# Designing a nanobody against a DNA-binding protein from Thermoflavifilum

Target sequence: MKALITSLLISFFIIQATFAQNSISDKDAIRYVNQQVTVCGPIASTYFDSTSRRRPTFLNFRYPHPDETFTAIIWGDDRKNFPYAPEVYLKNKQVCINGKVILFHDQPEMVITQPEQIKIVPTSDSIR

Starting nanobody, numbered sequentially along the chain: QVQLVESGGGLVQAGGSLRLSCAASGFTISGKLLRWYRQAPGKEREWVAAILSGSGKTYYADSVKGRFTISRDNAKNTVYLQMNSLKPEDTAVYYCNVIEVISGTDLAEYWGQGTQVTVSA

Structure prediction before any mutation:
């Protein structure tokens, strides 16, 4: 009986700890392929391919396509979860996005399904 | 069976060099992401270097940049880490890691058993 109570408490701590994450630069995403991380950087170009089968929205980090360092993808079926057009609203924003880094066509990418995965952050430039 | 086997570790004096090898079997390294990690006693595993085996593009941790070189030989199905100008803080078990894209967002991740590198002052 005593060991079962201790086991349950340890299990709760382990579950909660699995959501702890480090914030990384978009330039470092290759290091974290297959890991859940928060990737931060500027969105330099965007594209909504409304005519393809999967209707992806591409959010390209740091440099405009095809020179981007990292890409976030919102699939067409997930666009309904966003209260804005992601390719319009997020263009030129400094953001942090949370999710699993994957490889797609030899590039580090992240699939975004929910708006809560994206946080817009103030730039380092102050008004003046 | 899918297997990664590291070799080439050992004891070396500071300022010395070692070349680690990671031989893959049961799959090909071509077109995959190849990485080296290391873990010192009592510390978390840390990333060292990566190479995209298709393009040959390489990436390094700041602590090893300019001293270590990752490479691969697709015909020998082998990943290498050339370690030059070794320092005592490079002492660790070194692990080979391979990421394979299965489909879409599904990735397979493979780890080797590790090889010990010990750098004496």
């Amino acid at each position: 009986m005593k060991a079962l109570i201790t086991s349950l408490l340890i299990s709760f701590f382990i579950i909660q700890a699995t959501f702890a994450q480090n914030s990384i630069s978009d330039k470092d995403a290759i290091r974290y392929v297959n890991q859940q991380v928060t990737v931060c950087g500027p969105i330099a170009s965007t594209y909504f391919d409304s005519t393809s089968r999967r209707r992806p929205t591409f959010l390209n980090f740091r440099y405009p396509h095809p020179d981007e360092t990292f890409t976030a993808i919102i699939w067409g079926d997930d666009r309904k979860n966003f209260p804005y057009a992601p390719e319009v609203y997020l263009k030129n924003k400094q953001v942090c996005i949370n999710g699993k880094v994957i490889l797609f066509h030899d590039q580090p990418e992240m699939v975004i399904t929910q708006p809560e995965q994206i946080k817009i952050v103030p730039t380092s430039d102050s008004i003046r | 069976q899918v297997q990664l086997v590291e070799s080439g570790g050992g004891l070396v004096q500071a300022g010395g060099s070692l070349r680690l090898s990671c031989a893959a079997s049961g799959f090909t390294i071509s077109g995959k992401l190849l990485r080296w990690y290391r873990q010192a006693p009592g510390k978390e595993r840390e990333w060292v270097a990566a190479i995209l085996s298709g393009s040959g593009k390489t990436y390094y941790a700041d602590s090893v940049k300019g001293r270590f070189t990752i490479s691969r030989d697709n015909a020998k199905n082998t990943v290498y880490l050339q370690m030059n100008s070794l320092k005592p803080e490079d002492t660790a078990v070194y692990y080979c890691n391979v990421i394979e894209v299965i489909s879409g967002t599904d990735l397979a991740e493979y780890w080797g058993q590790g090889t010990q590198v010990t750098v004496s002052a």

All structures and effects described here come from computer predictions of the binding interface, not from measurements.

## The CDR3 and CDR1 contacts

Round 1. What does T105S in CDR3 do to the starting design, the first template?

Prediction: The modelled interface is essentially unchanged. Serine rests against target Ile102 just as threonine does, so the extra methyl group seems to add little. The template stays.

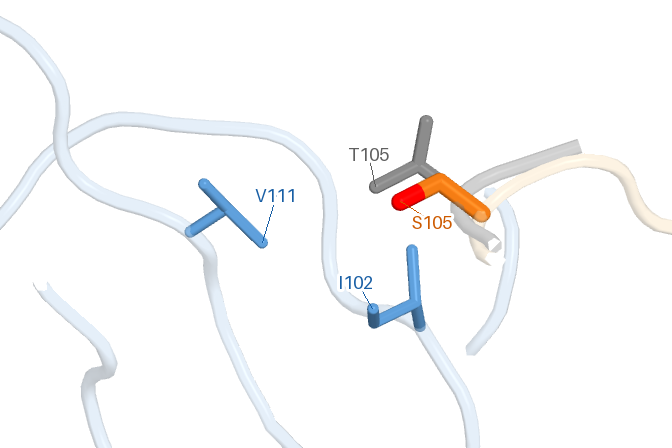
T105S beside target Ile102 and Val111, with the old side chain gray, the new one orange and target residues blue. Here and below, any dashes link polar atoms that lie close in one sampled model; the text follows the consensus of the predictions, so the two can differ.

Round 2. How does I99Y in CDR3 fare?

Prediction: Predicted affinity falls sharply. Binder Ile99 sits against target Val33 and Asn34, and with tyrosine no reliable pose emerges. The long ring may not fit where a compact, branched side chain does.

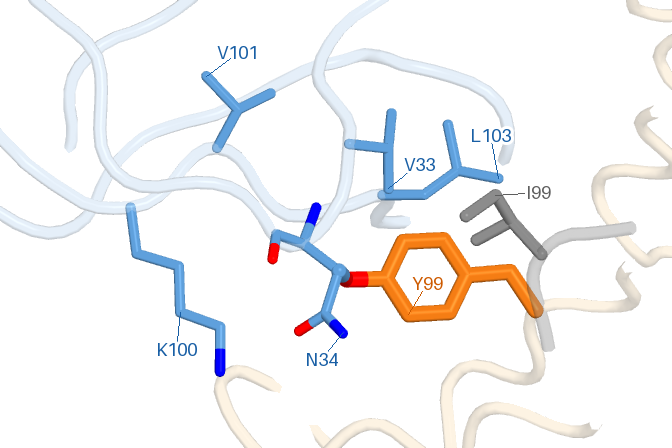
I99Y with target Val33, Asn34 and Leu103.

Round 3. What about L33R in CDR1, with L107S and E109G in CDR3?

Prediction: The modelled interface deteriorates badly, leaving the pose uncertain. In the template, Leu33 nestles among target Ile30, Val33 and Leu103, Leu107 lies on target Asn34 and Ile102, and Glu109 hydrogen-bonds to that same Asn34. Putting a charge into a hydrophobic patch could hurt, but so could either truncation.

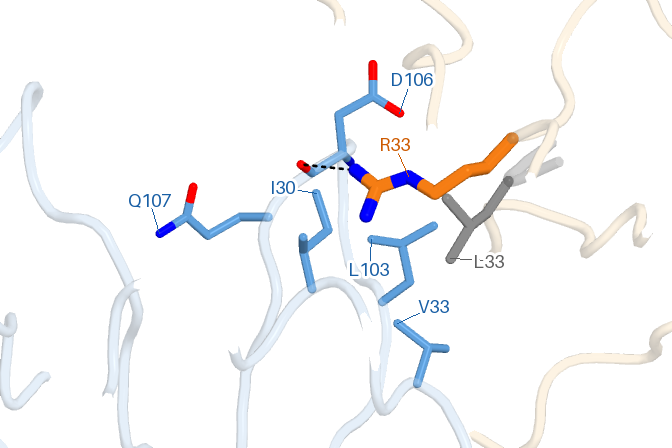
L33R with target Ile30, Val33 and Leu103.

## Around the target's Ile30–Asn34 stretch

Round 4. What happens with Y59V in CDR2?

Prediction: This variant is predicted to bind far worse, and cannot be placed with confidence. The ring of binder Tyr59 covers Ile30 on a target helix. Valine is hydrophobic, but probably too short to do the same.

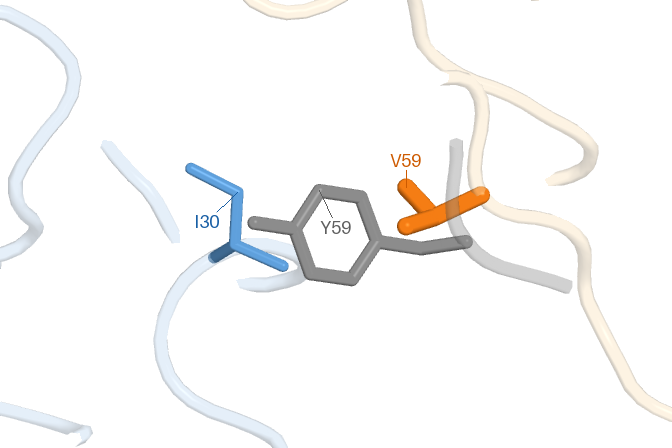
Y59V with target Ile30.

Round 5. How do S55D in CDR2 and I99P and T105G in CDR3 work together?

Prediction: Predicted affinity drops steeply, with no dependable pose. The template's Ser55 only grazes target Asp106, while Ile99 meets target Val33 and Asn34, and Thr105 meets target Ile102. The new aspartate might repel the target's, and proline and glycine could reshape CDR3. These effects cannot be separated.

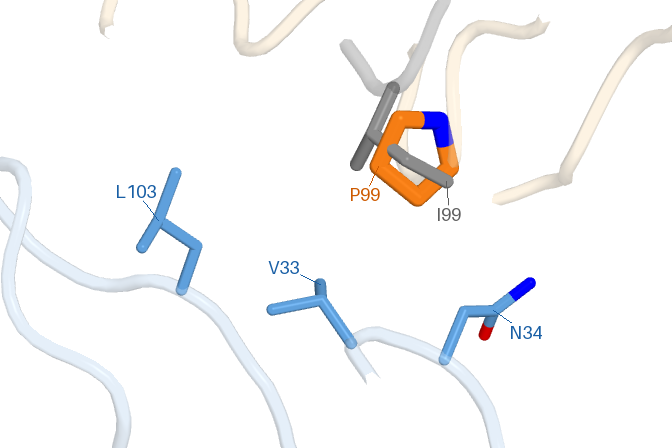
I99P with target Val33, Asn34 and Leu103.

Round 6. What is the effect of R35L in CDR1?

Prediction: The modelled interface deteriorates severely. Binder Arg35 hydrogen-bonds to the backbone of target Arg31 and Val33. Leucine's side chain cannot donate such bonds, which may be why no convincing pose is found.

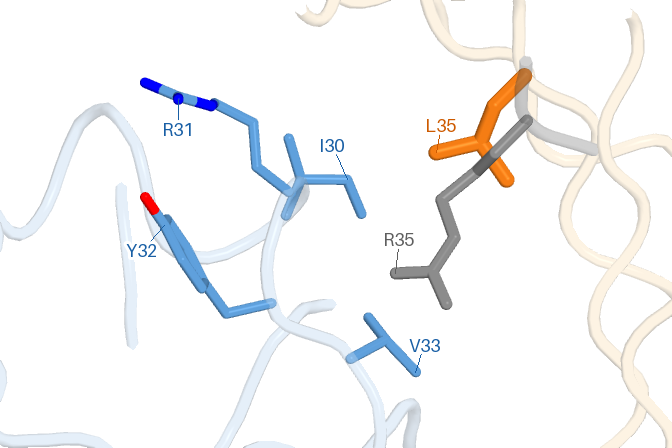
R35L with target Ile30, Arg31, Tyr32 and Val33.

Round 7. What follows from R35F in CDR1, S55K in CDR2 and L107T in CDR3?

Prediction: The combination is predicted to bind much worse, with an unresolved pose. Like leucine, phenylalanine cannot replace Arg35's bonds to the target backbone. That might suffice, but lysine also replaces the serine near target Asp106, and threonine the leucine on target Asn34 and Ile102. The starting design remains the template.

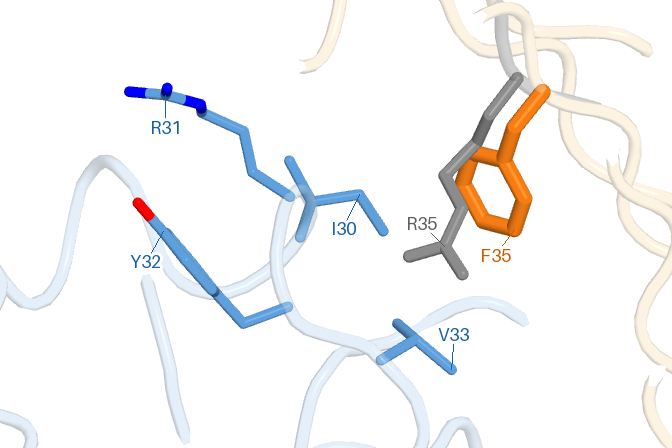
R35F with target Ile30, Arg31, Tyr32 and Val33.

## The middle of CDR3

Round 8. What do G104L, T105R and L107N do in CDR3?

Prediction: The modelled interface improves, and this design becomes the template. Binder Gly104 only brushes target Ile102 and Leu103, whereas Leu104 reaches target Arg54, Trp75 and Phe104. Arg105 gives up threonine's contact with target Ile102 for a salt bridge to target Asp78 and packing on Val111. Asn107 keeps leucine's contact with target Ile102, leaves Asn34, and lies against Leu103, hydrogen-bonding to its backbone.

Unchanged binder residues gain too: Ile99 meets target Leu103, Val101 meets target Phe104, and Asp106 forms a salt bridge with target Lys100. The loop appears to settle over a wider surface, though no single change can take the credit.

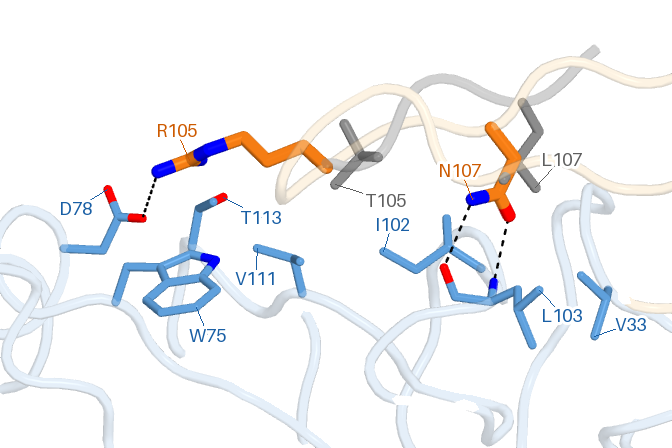
L107N and T105R with target Trp75, Asp78, Ile102, Leu103 and Val111.

## The outer contacts of CDR1 and CDR3

Round 9. How does G31S in CDR1 fare?

Prediction: Predicted affinity holds about level. Glycine and serine both only skim target Leu103, so the added hydroxyl apparently finds no partner. The template stays.

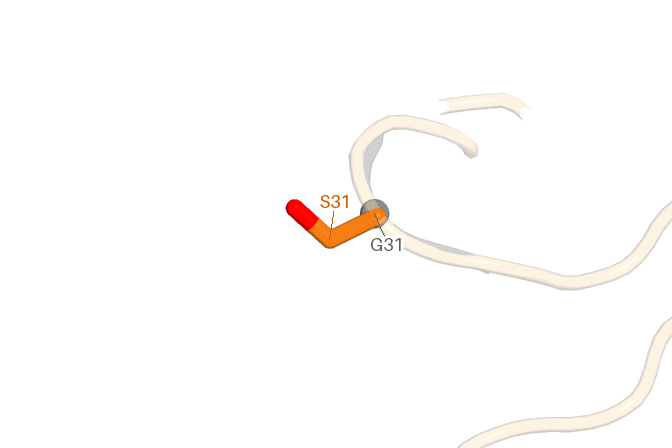
G31S, with no target residue near enough to draw.

Round 10. What does E109K in CDR3 do?

Prediction: Predicted affinity falls a long way, and the pose becomes unreliable. Binder Glu109 hydrogen-bonds to target Asn34. Lysine reverses the charge and cannot accept a hydrogen bond, so it probably fails to replace that link.

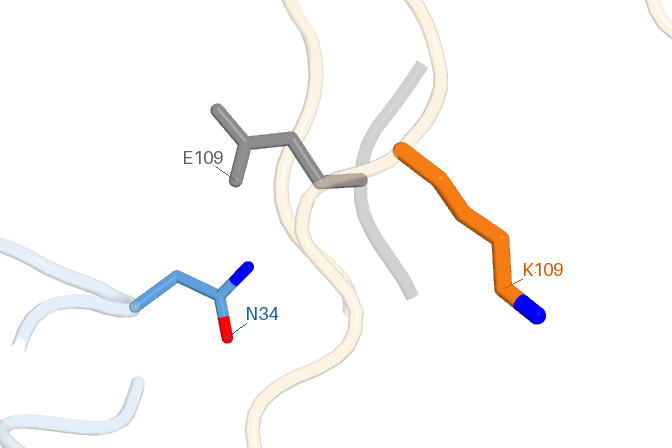
E109K beside target Asn34, with the variant laid onto the earlier design's pose.

## CDR3 along the target's strands

Round 11. What comes of V101I, R105S and N107Y in CDR3?

Prediction: The modelled interface deteriorates greatly, with no trustworthy pose. The template's Val101 fits against target Leu103 and Phe104, where isoleucine may be crowded. Serine cannot reproduce Arg105's salt bridge to target Asp78, and tyrosine may disrupt Asn107's bond to the target backbone. Serine at 105 is harmless in round 1, but there it has no salt bridge to lose.

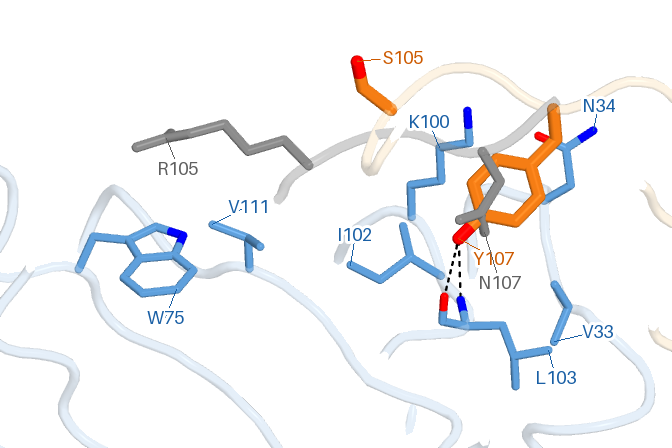
N107Y and R105S with target Trp75, Ile102, Leu103 and Val111.

Round 12. What about A50F in CDR2, with I99M and L104Y in CDR3?

Prediction: This design is predicted to bind far worse, and its placement is uncertain. In the template, Ala50 hardly reaches target Ile30, Ile99 sits on target Val33 and Leu103, and Leu104 lies against target Arg54, Trp75 and Phe104. Added rings could crowd the interface, and methionine lacks isoleucine's branched shape, but the culprit is unknown.

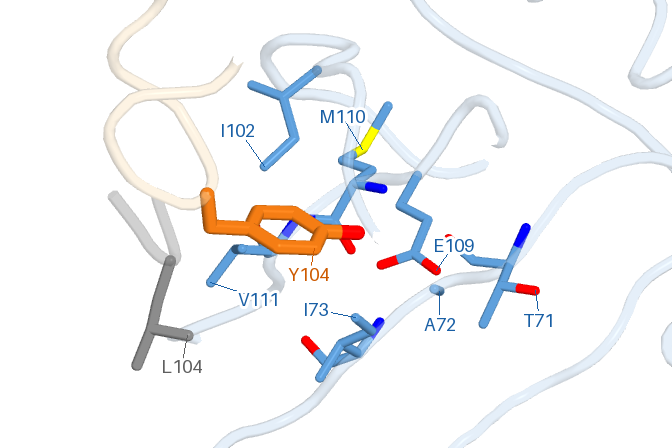
L104Y near target Ile73, Ile102 and Val111, with the variant laid onto the earlier design's pose.

Round 13. What is the effect of S103A in CDR3?

Prediction: Predicted affinity falls. Binder Ser103 only grazes target Phe104, and alanine makes no lasting contact, so direct contacts explain little. Elsewhere, binder Leu33 loses target Leu103, Val101 loses target Phe104 and Leu104 loses target Arg54, although Arg105 gains packing on target Ile73, Trp75 and Ile102. The serine may help hold the loop's shape.

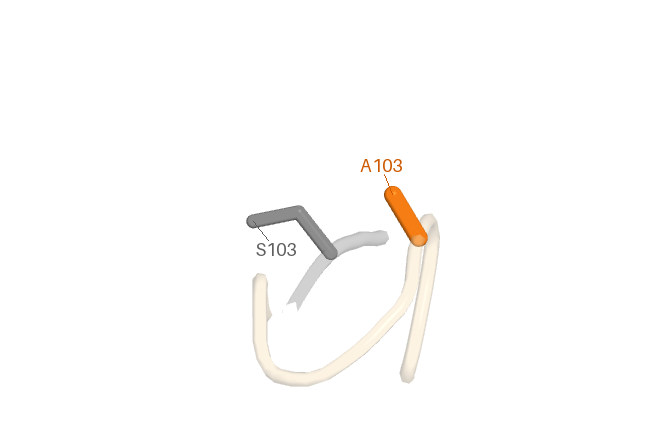
S103A, with no target residue near enough to draw.

Round 14. How do R105S, D106S and N107F in CDR3 fare?

Prediction: The modelled interface deteriorates drastically, and no clear pose emerges. The changes remove the binder side chains that pair with target Asp78 and Lys100, along with the asparagine that bonds to target Leu103's backbone. Losing this polar network is a plausible cause, though each change's share is unknown.

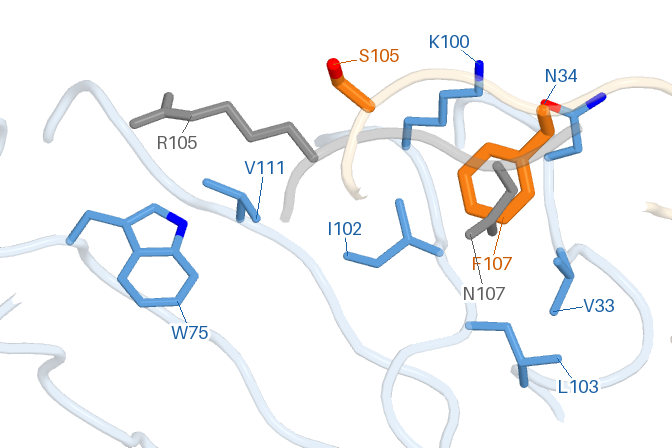
N107F and R105S with target Lys100, Ile102, Leu103 and Val111.

Round 15. What happens with L104S in CDR3?

Prediction: Predicted affinity rises, and this design becomes the template. Like leucine, serine lies against target Trp75 and Phe104, but it hydrogen-bonds to target Arg54 where leucine only packs. A small hydroxyl seems to suit this partly polar site. The gain comes even though binder Arg105 now sits near the like-charged Arg54.

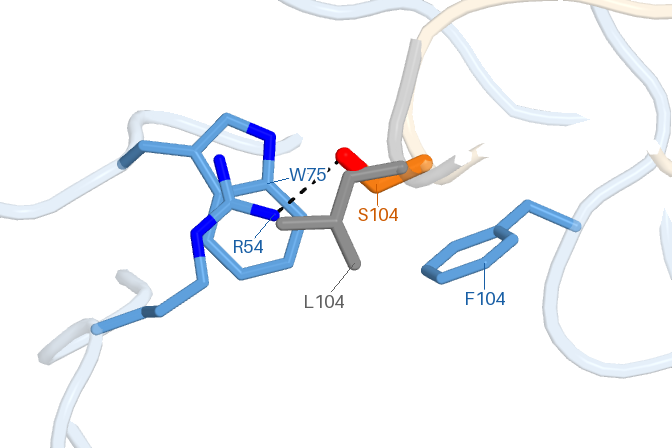
L104S with target Arg54, Trp75 and Phe104.

Round 16. What do S103G, R105W and N107D do in CDR3?

Prediction: The variant is predicted to bind much worse, without a reliable pose. Tryptophan removes the positive charge near target Arg54, but also Arg105's means of pairing with target Asp78. Aspartate lacks the amide Asn107 may use to bond to target Leu103's backbone, and glycine at 103, on the fringe of target Phe104, could loosen the loop. Any of these may contribute.

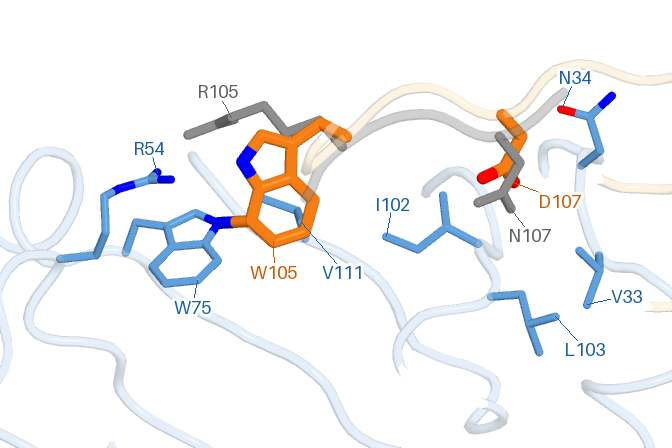
R105W and N107D with target Arg54, Trp75, Ile102, Leu103 and Val111.

## The whole interface

The best design is the round 15 template, carrying G104S, T105R and L107N. It is predicted to bind far better than the start, with a confidently modelled interface.

Final sequence: QVQLVESGGGLVQAGGSLRLSCAASGFTISGKLLRWYRQAPGKEREWVAAILSGSGKTYYADSVKGRFTISRDNAKNTVYLQMNSLKPEDTAVYYCNVIEVISSRDNAEYWGQGTQVTVSA

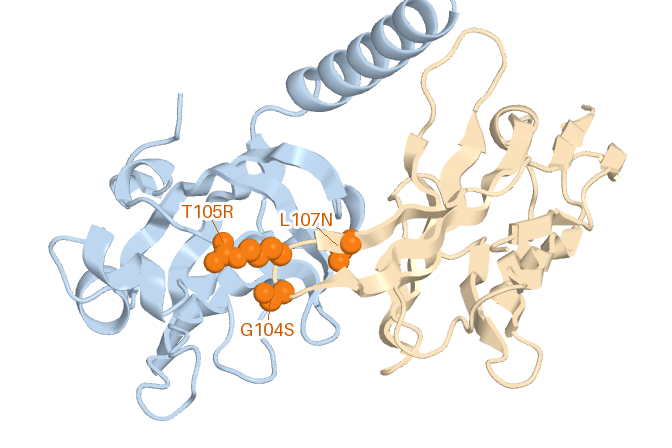
The final complex, with the target pale blue, the binder pale orange and side chains that differ from the start as orange spheres.

What does this target want from a binder?

The predictions favor hydrophobic cover for target Ile30, Val33, Leu103 and Phe104, supplied by binder Leu33, Leu52, Tyr59, Ile99 and Val101. They also favor polar partners along the adjoining stretch: binder Arg35 for the backbone of target Ile30, Arg31 and Val33, and Glu109 for target Asn34. Framework Tyr37 and Trp47 engage target Arg31, though neither is tested.

In CDR3, the favored pattern is serine at 103, a small hydrogen-bonding side chain at 104 for target Arg54, arginine at 105 for target Asp78, aspartate at 106 for target Lys100, and asparagine at 107 for target Leu103's backbone. Support for positions 105 to 107 comes from contacts and combined changes.

The single changes argue against tyrosine at binder position 99, valine at 59, leucine at 35, lysine at 109 and alanine at 103. That last case suggests that even a residue making little contact can matter to the modelled fit.